# Shaping a minibinder against a SnoaL-like protein

The target is a SnoaL-like domain-containing protein from Actinomycetes, possibly just one domain of it: MPPPTAPEDVYRHGLRLLLDKDIPAWVDLWDPDGVFEFPFAPDGWPARLEGKAAVADYMRGYPDHIDLHDFPHVEIHRTTVPETVVVEMRGVGRLVDSGTSFDMTYIAVVTVQNGLFTHYRDYWNPLVLLQEPASDFTGRNPR

The starting design is a 63-residue minibinder: MKTLEERRRELKRKYPKFELITVFAGGNFDDETLERLLNAYEELVEEKGENVTVDELMRRAFR

Predicted structure:
Amino acid sequence: MPPPTAPEDVYRHGLRLLLDKDIPAWVDLWDPDGVFEFPFAPDGWPARLEGKAAVADYMRGYPDHIDLHDFPHVEIHRTTVPETVVVEMRGVGRLVDSGTSFDMTYIAVVTVQNGLFTHYRDYWNPLVLLQEPASDFTGRNPR
Amino acid sequence: MKTLEERRRELKRKYPKFELITVFAGGNFDDETLERLLNAYEELVEEKGENVTVDELMRRAFR
């Protein structure tokens, strides 16, 4: 069977590689000039990685920090641009050092051309990093 | 005498929020950056407790 080229199939293959902790194979899904962005990243966090080498450096240690167990929900929406899909997904796992479980929902906007990621915007949710809650949602920021 | 990596692991075990914060940075800090983050987080926890925000941490670490 030839390797997948449809955006949704390439993306799902990527998720399997992440679950297998095969980061080199996951990086091989990237176009050499592909761009990885994090539009909601706070100041000081990576916002844009240009090129496969930068993506590889960013992802190199991922399994040493995140023990990813499963993606219980993955919903992929086709757009009017055939190469671009929007992904809603939930990932669950464990933080390696603390042993704490995580359960996170996020969105990605991903463009695949010729079976390779050319643009990947990871809208991870920075609210998980903010001071507490959230629980109250008063809309007031602490001073 | 603790290494930066020993300090990092201790802080991540003690404060899961610190661990979560650093994961989204890709987890691959050079020693200077890691030391700044460790020092800043320890100071902020001492001052106000575990509810340290990313904005507070980054402002303290990289002024």

The site on the target offers aromatic and aliphatic side chains, including W45, Y58, L95, F102, M104, W124, V128 and L129. Among them lie polar features: the loops bearing D43 and D97, and a helical stretch around D57 to H65. The binder has four helices and, to begin with, no reliable placement on the target.

All structures and binding effects here are computed predictions, and none has been measured. Each mutant is made from the best design so far, the incumbent, and compared with it. Swaps always refer to the binder.

## 1. R8E and V23D

Putting R8E in helix 1 and V23D in helix 2 leaves predicted binding about the same. Neither design docks convincingly, so there are no contacts to interpret, and the start remains the incumbent.

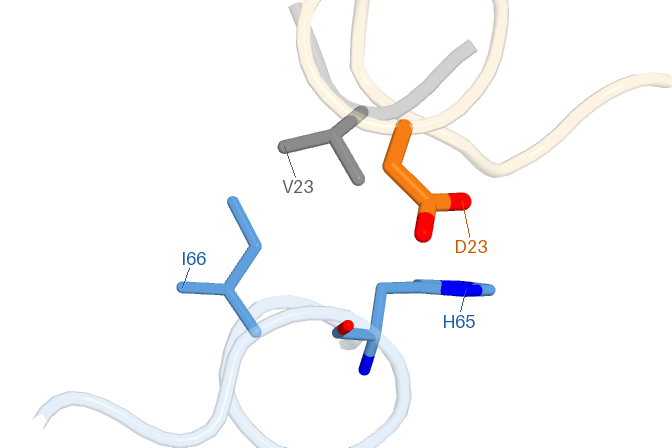
V23D is shown with target H65 and I66, with the old side chain gray, the new one orange and target residues blue. Only one of the repeated predictions is pictured each time, with dashes for its possible hydrogen bonds; the text goes by what most predictions agree on, which may be fewer bonds.

## 2. L20F and F24L

L20F and F24L, which trade a leucine and a phenylalanine within helix 2, are predicted to be harmful. The composition is unchanged, so the position of the ring may matter, but without a dependable pose that is conjecture.

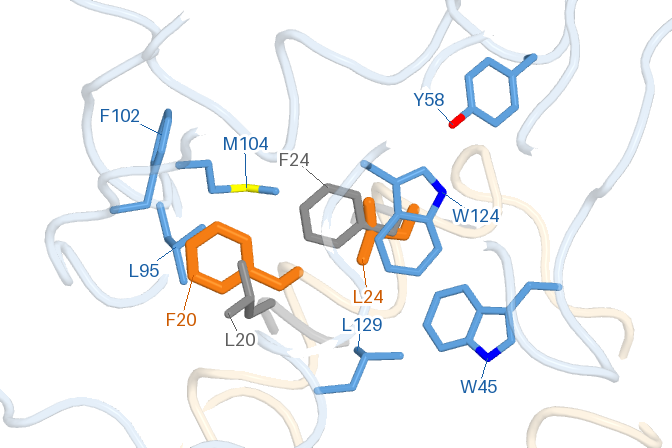
F24L and L20F appear with target W45, Y58, L95, F102, M104, W124 and L129.

## 3. R9E, P16L and K17E

With R9E in helix 1 and P16L and K17E in helix 2, the mutant is predicted to bind worse. Two basic side chains turn acidic and a proline goes, but the docking is too uncertain to supply a cause.

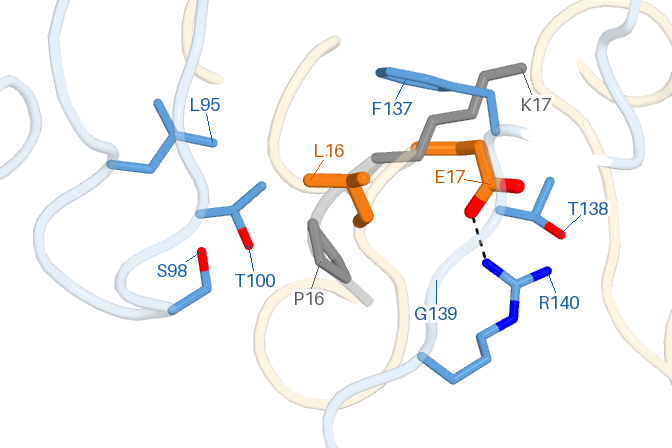
P16L and K17E are drawn with target residues including L95, S98, T100 and F137.

## 4. R9H, V23I and E56Y

R9H, V23I and E56Y, in helices 1, 2 and 4 respectively, are predicted to be roughly neutral. The binder still finds no definite seat, and the swaps are not kept.

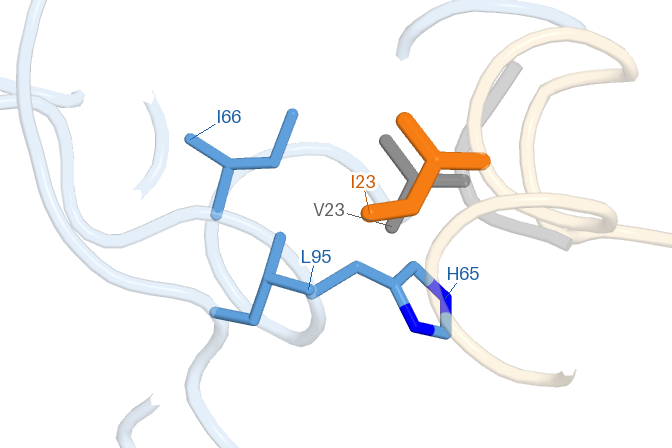
V23I is shown alongside target H65, I66 and L95.

## 5. K12N, E19P and A25Y

Predicted binding worsens with K12N in helix 1 and E19P and A25Y in helix 2. Proline could disturb the second helix, since it lacks a backbone amide hydrogen, though no trustworthy pose supports that reading.

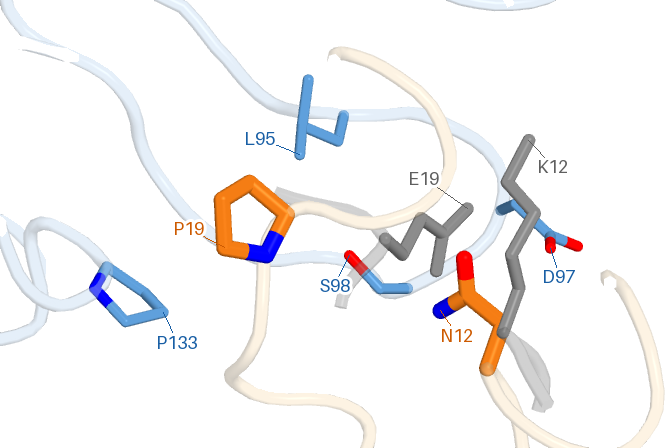
E19P and K12N appear with target L95, D97, S98 and P133, with the old binder laid onto the new pose.

## 6. R9T, K12M and E19L

R9T and K12M in helix 1, together with E19L in helix 2, are predicted to be harmful. Each removes a charge, but the placement remains unresolved and the loss unexplained.

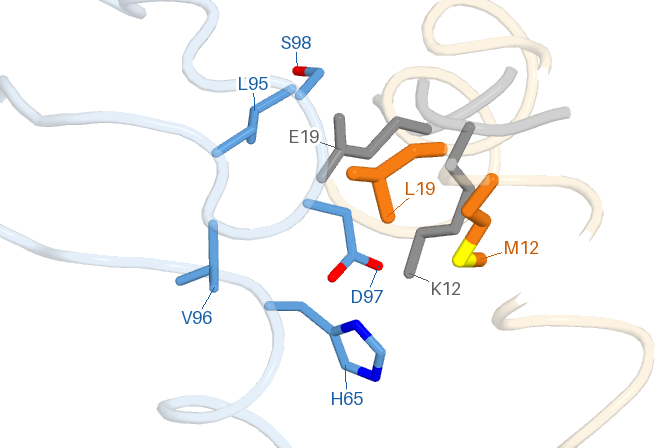
E19L and K12M are drawn with target H65 and L95 through S98.

## 7. R13Q, N51F and T53V

R13Q in helix 1, with N51F and T53V in the loop before helix 4, makes little predicted difference. The more hydrophobic loop does not settle the binder onto the target, and the incumbent stays.

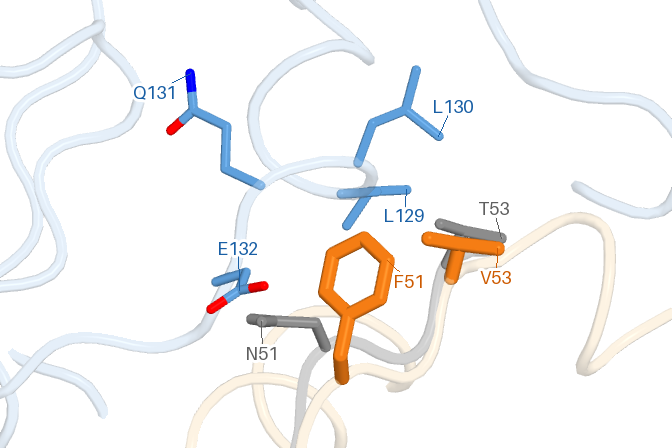
N51F and T53V are shown with target L129 through E132.

## 8. E19H, G26V and M58K

This mutant carries E19H in helix 2, G26V in the following loop and M58K in helix 4, and it is predicted to bind worse. With no credible complex to inspect, the blame cannot be divided among them.

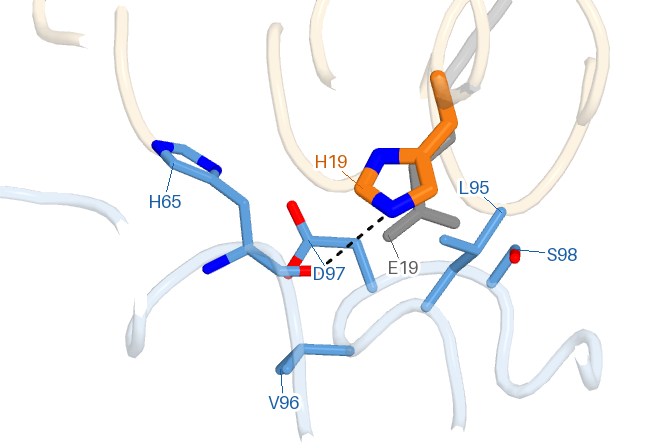
E19H appears with target H65 and L95 through S98.

## 9. K12H and M58K

Pairing K12H with M58K gives a mutant predicted to bind far better, and it becomes the incumbent. There is now a well-defined pose. On helix 1, H12 rests against target D97 and hydrogen bonds to it, while K58 on helix 4 hydrogen bonds to the backbone of target D43.

Histidine can donate to a carboxylate and lysine to a carbonyl, which methionine cannot do, so the pair plausibly fastens the binder to separate target loops. M58K also appears in mutant 8, so it does not guarantee a gain, and neither swap is tested alone.

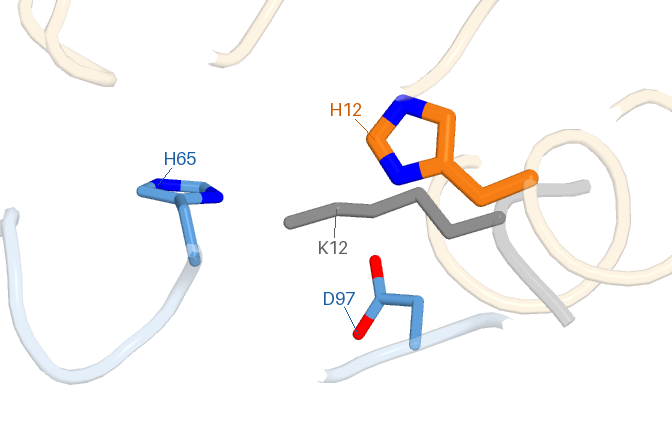
K12H is shown with target H65 and D97.

## 10. E50D, L57S and K58Q

E50D in the loop before helix 4, with L57S and K58Q in that helix, is predicted to be harmful. Position 50 has no lasting contact either way. Serine gives up the light touch of L57 on target W45, and Q58 only grazes that ring, without the lysine's bond to the target D43 backbone.

The pose shifts, and binder I21 and V54 lose, respectively, a backbone hydrogen bond and a packing contact with target W45. The shorter or uncharged replacements probably loosen the hold on this loop.

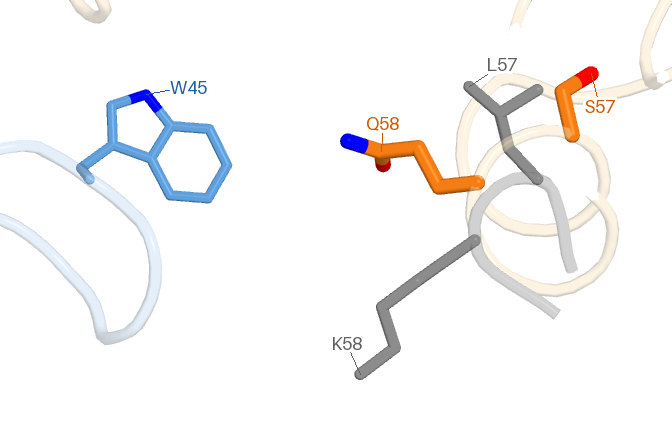
K58Q and L57S are drawn with target W45, with the old binder superposed on the new pose.

## 11. F24E and A25E

The helix 2 swaps F24E and A25E weaken predicted binding. F24 lies against target M104, W124 and V128, whereas glutamate keeps only W124. E25 retains the alanine's contact with target W45 and adds P46. Elsewhere, binder T53 picks up target L130, but binder I21 loses its backbone bond to target W45.

The likely cost is trading a well-buried ring for charge on a greasy surface, where carboxylates shed water and get little in return.

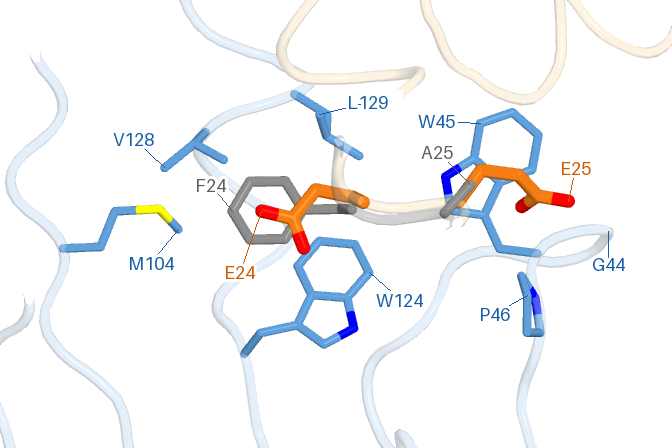
F24E and A25E appear with target residues including W45, P46, M104, W124 and V128.

## 12. R9Y, E50D and L57Q

With R9Y, E50D and L57Q, the mutant is predicted to bind far worse, and it no longer has a reliable pose. In the incumbent, R9 leans on target D97, L57 brushes target W45 and E50 has no steady partner. Removing a positive charge beside the aspartate may hurt, as may making position 57 polar, but these modest contacts do not fully explain so large a fall.

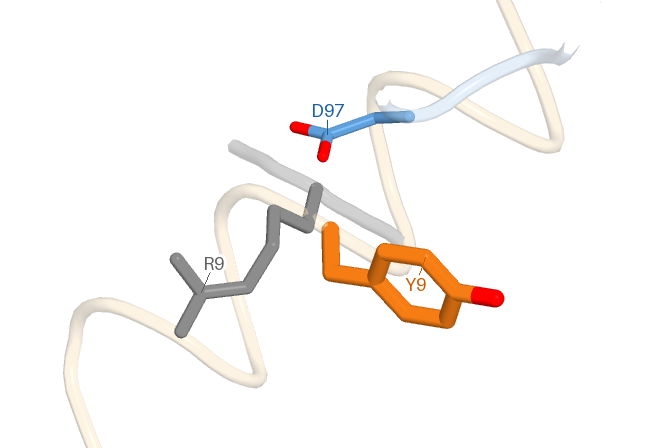
R9Y is shown with target D97.

## 13. L20R, N28T and V54A

L20R in helix 2, N28T in the next loop and V54A in helix 4 are predicted to be very helpful, and all are carried forward. L20 sits against target L95 and M104. The arginine instead lies along target L129 and hydrogen bonds to target Q131 and the backbone of S101 and V128. Where N28 only skims target D57 and Y58, T28 hydrogen bonds to their backbone and that of G61. A54 keeps the valine's contacts with target P42 and W45, drops L129 and adds a backbone bond to W45.

The binder also resettles. Its R8 trades a salt bridge with target D97 for a hydrogen bond to target H65, its R13 meets D97, and its K17 pairs with target E132. Binder E19 loses its packing on target D97 and its bond to the V96 backbone. The new bonds to the target's main chain are an attractive explanation, though no single swap can claim the gain.

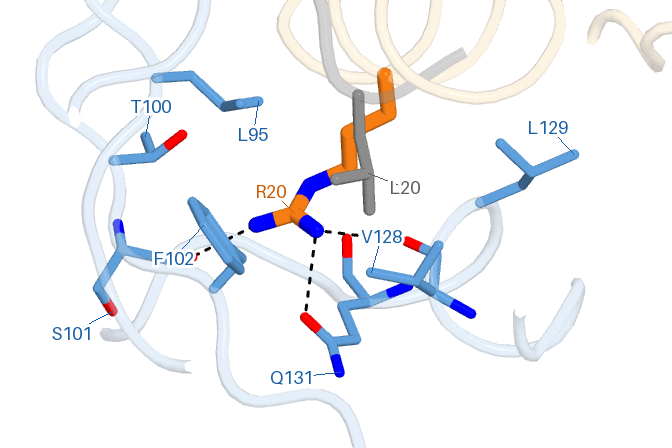
L20R is drawn with target L95, T100, S101, F102, V128, L129 and Q131.

## 14. R9T, G26V and G27A

Predicted binding falls sharply with R9T in helix 1 and G26V and G27A in the loop after helix 2. T9 still touches target D97. V26 replaces the glycine's backbone hydrogen bond to target Y58 with packing, and A27 presses on target Y58 and Y62 where G27 hardly reaches Y58.

Meanwhile binder T28 loses its bond to target D57, and binder A54 loses both target P42 and its backbone bond to W45. Glycine allows backbone angles that other residues resist, and this loop may need them to line up its hydrogen bonds.

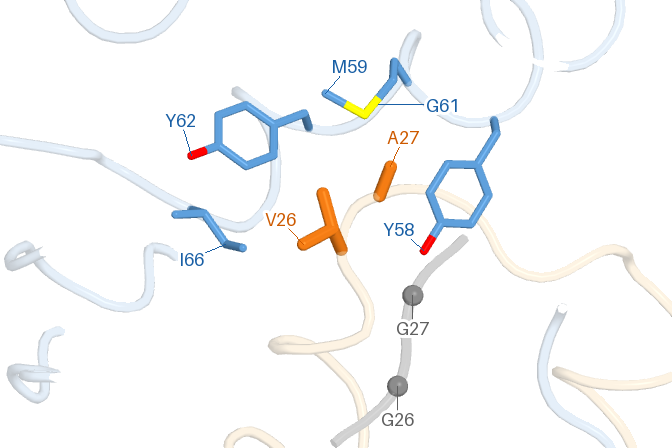
G26V and G27A appear with target Y58, M59, G61, Y62 and I66, with the old binder laid onto the new pose.

## 15. F24M, A25L and A54K

F24M, A25L and A54K are predicted to be very harmful, leaving no dependable pose. In the incumbent, F24 nestles among target L95, F102, M104, V128 and L129. A25 fits against target P42, W45 and W124, and A54 also meets P42 and W45. Methionine lacks the ring's broad face, and longer side chains may not fit where the alanines do. Any of these could be responsible.

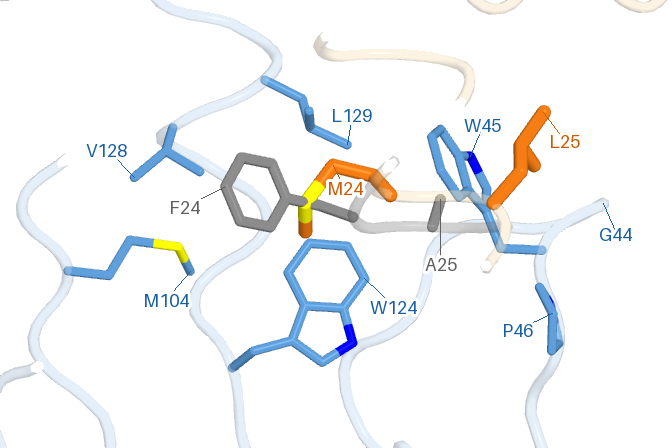
F24M and A25L are shown with target residues including W45, M104, W124, V128 and L129.

## 16. K17Q, E19F and A25L

The helix 2 mutant K17Q, E19F and A25L is predicted to bind far worse, and its placement becomes uncertain. Glutamine cannot make the salt bridge from K17 to target E132. Phenylalanine relieves the like-charge approach of E19 to target D97, but cannot reproduce its hydrogen bonds to target S98 and the D97 and S98 backbone. A25L is shared with mutant 15, which makes crowding there a suspect without proving it.

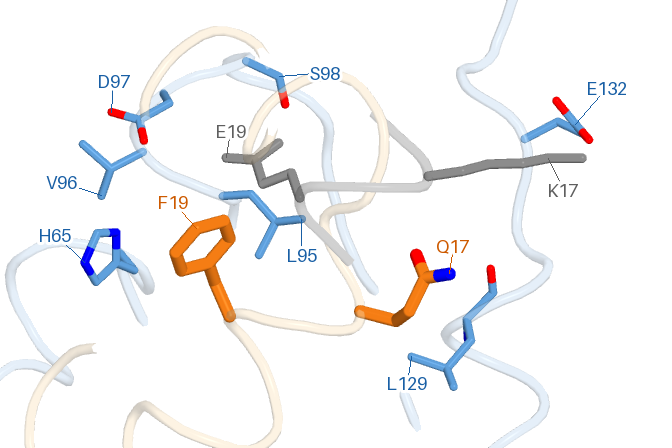
E19F and K17Q appear with target H65, L95 through S98, L129 and E132, with the mutant laid onto the earlier design's pose.

## 17. R20K, I21M and T28N

With R20K, I21M and T28N, predicted binding is much poorer. K20 rests on target L95 and makes none of the arginine's hydrogen bonds. M21 stays against target W45 and adds a backbone bond to it, while N28 keeps the bonds to target D57 and Y58 but misses G61.

Binder E19 gains contact with target D97, but binder R8 loses its bond to target H65, K17 its bridge to E132 and F24 its contact with L95. Charge alone seems insufficient at position 20, perhaps because arginine's forked head can span acceptors that lysine's amine cannot.

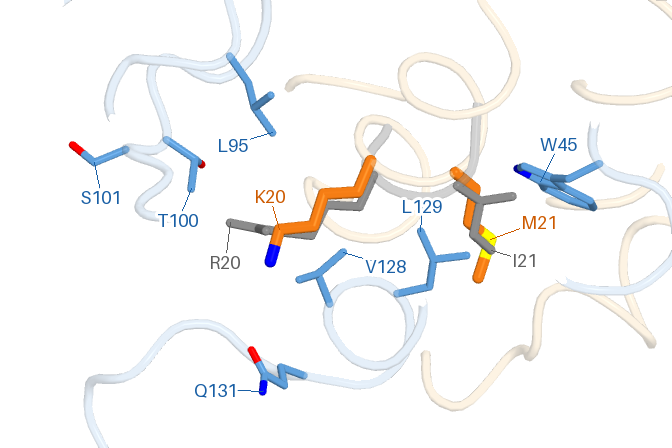
R20K and I21M are drawn with target W45, L95, T100, S101, V128, L129 and Q131.

## 18. R13K, K17L and F62D

R13K, K17L and F62D, in helices 1, 2 and 4, are predicted to be helpful, and this mutant takes over as incumbent. K13 touches target D97 as the arginine does. L17 exchanges the salt bridge to target E132 for packing against L129 and Q131, and position 62 has no persistent contact before or after.

Binder R8 returns from its hydrogen bond with target H65 to a salt bridge with D97. Binder E19 loses its bond to the target D97 backbone, and binder F24 loses target L129. Leucine against leucine may be worth more than the old ion pair, but the swaps are not separated.

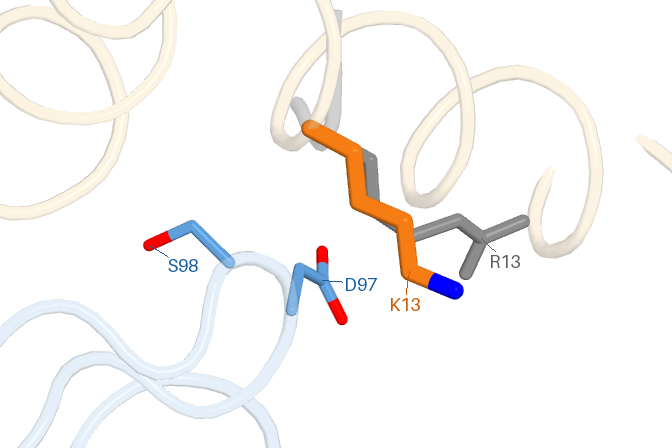
R13K is shown with target D97 and S98.

## What the target wants

The best design is mutant 18, predicted to bind far better than the start, with a confidently modelled interface. It carries K12H, R13K, K17L, L20R, N28T, V54A, M58K and F62D.

Its sequence is: MKTLEERRRELHKKYPLFERITVFAGGTFDDETLERLLNAYEELVEEKGENVTADELKRRADR

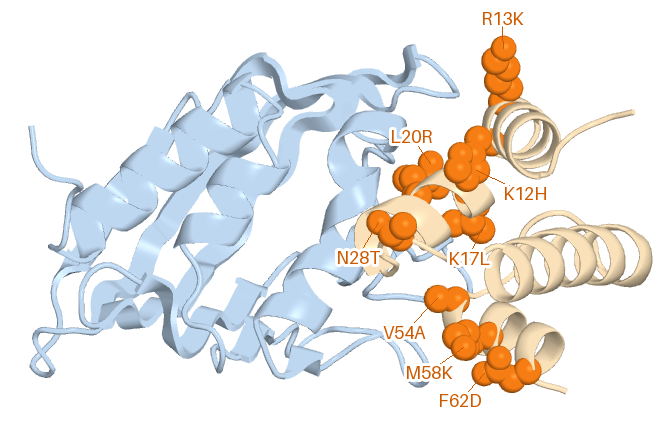
The whole final complex shows the target in pale blue and the binder in pale orange, with side chains that differ from the start as orange spheres.

The predictions favor a hydrophobic center on helix 2. An aromatic ring at binder position 24 meets target L95, F102, M104, W124 and V128, and a small residue at 25 fits against target P42, W45 and W124. Target W45 is further surrounded by binder I21, F29, L37, A54, L57 and K58, mostly nonpolar side chains, with a small one favored at 54. On the flanks, binder L17 covers target L129 and binder V23 meets target H65 and I66.

Around that center, they favor polar partners. Binder R8, R9, H12 and K13 offer positive charge or hydrogen bond donors around target D97, and binder E19 bonds to target S98. The target's main chain matters too: arginine at binder position 20 bonds to it at V128, and threonine at 28 at D57, Y58, R60 and G61. In the final model, binder D55 makes the bond to the target D43 backbone, while binder K58 lies against target G44 and W45.

The predictions argue against acids at binder positions 24 and 25, bulk at 25 or in place of glycines 26 and 27, polar residues at 57, and lysine at 20 or 54. Every mutant that replaces binder E19 also fares worse. Because all the swaps come in groups, each of these preferences is an inference from the combined outcomes and modelled contacts.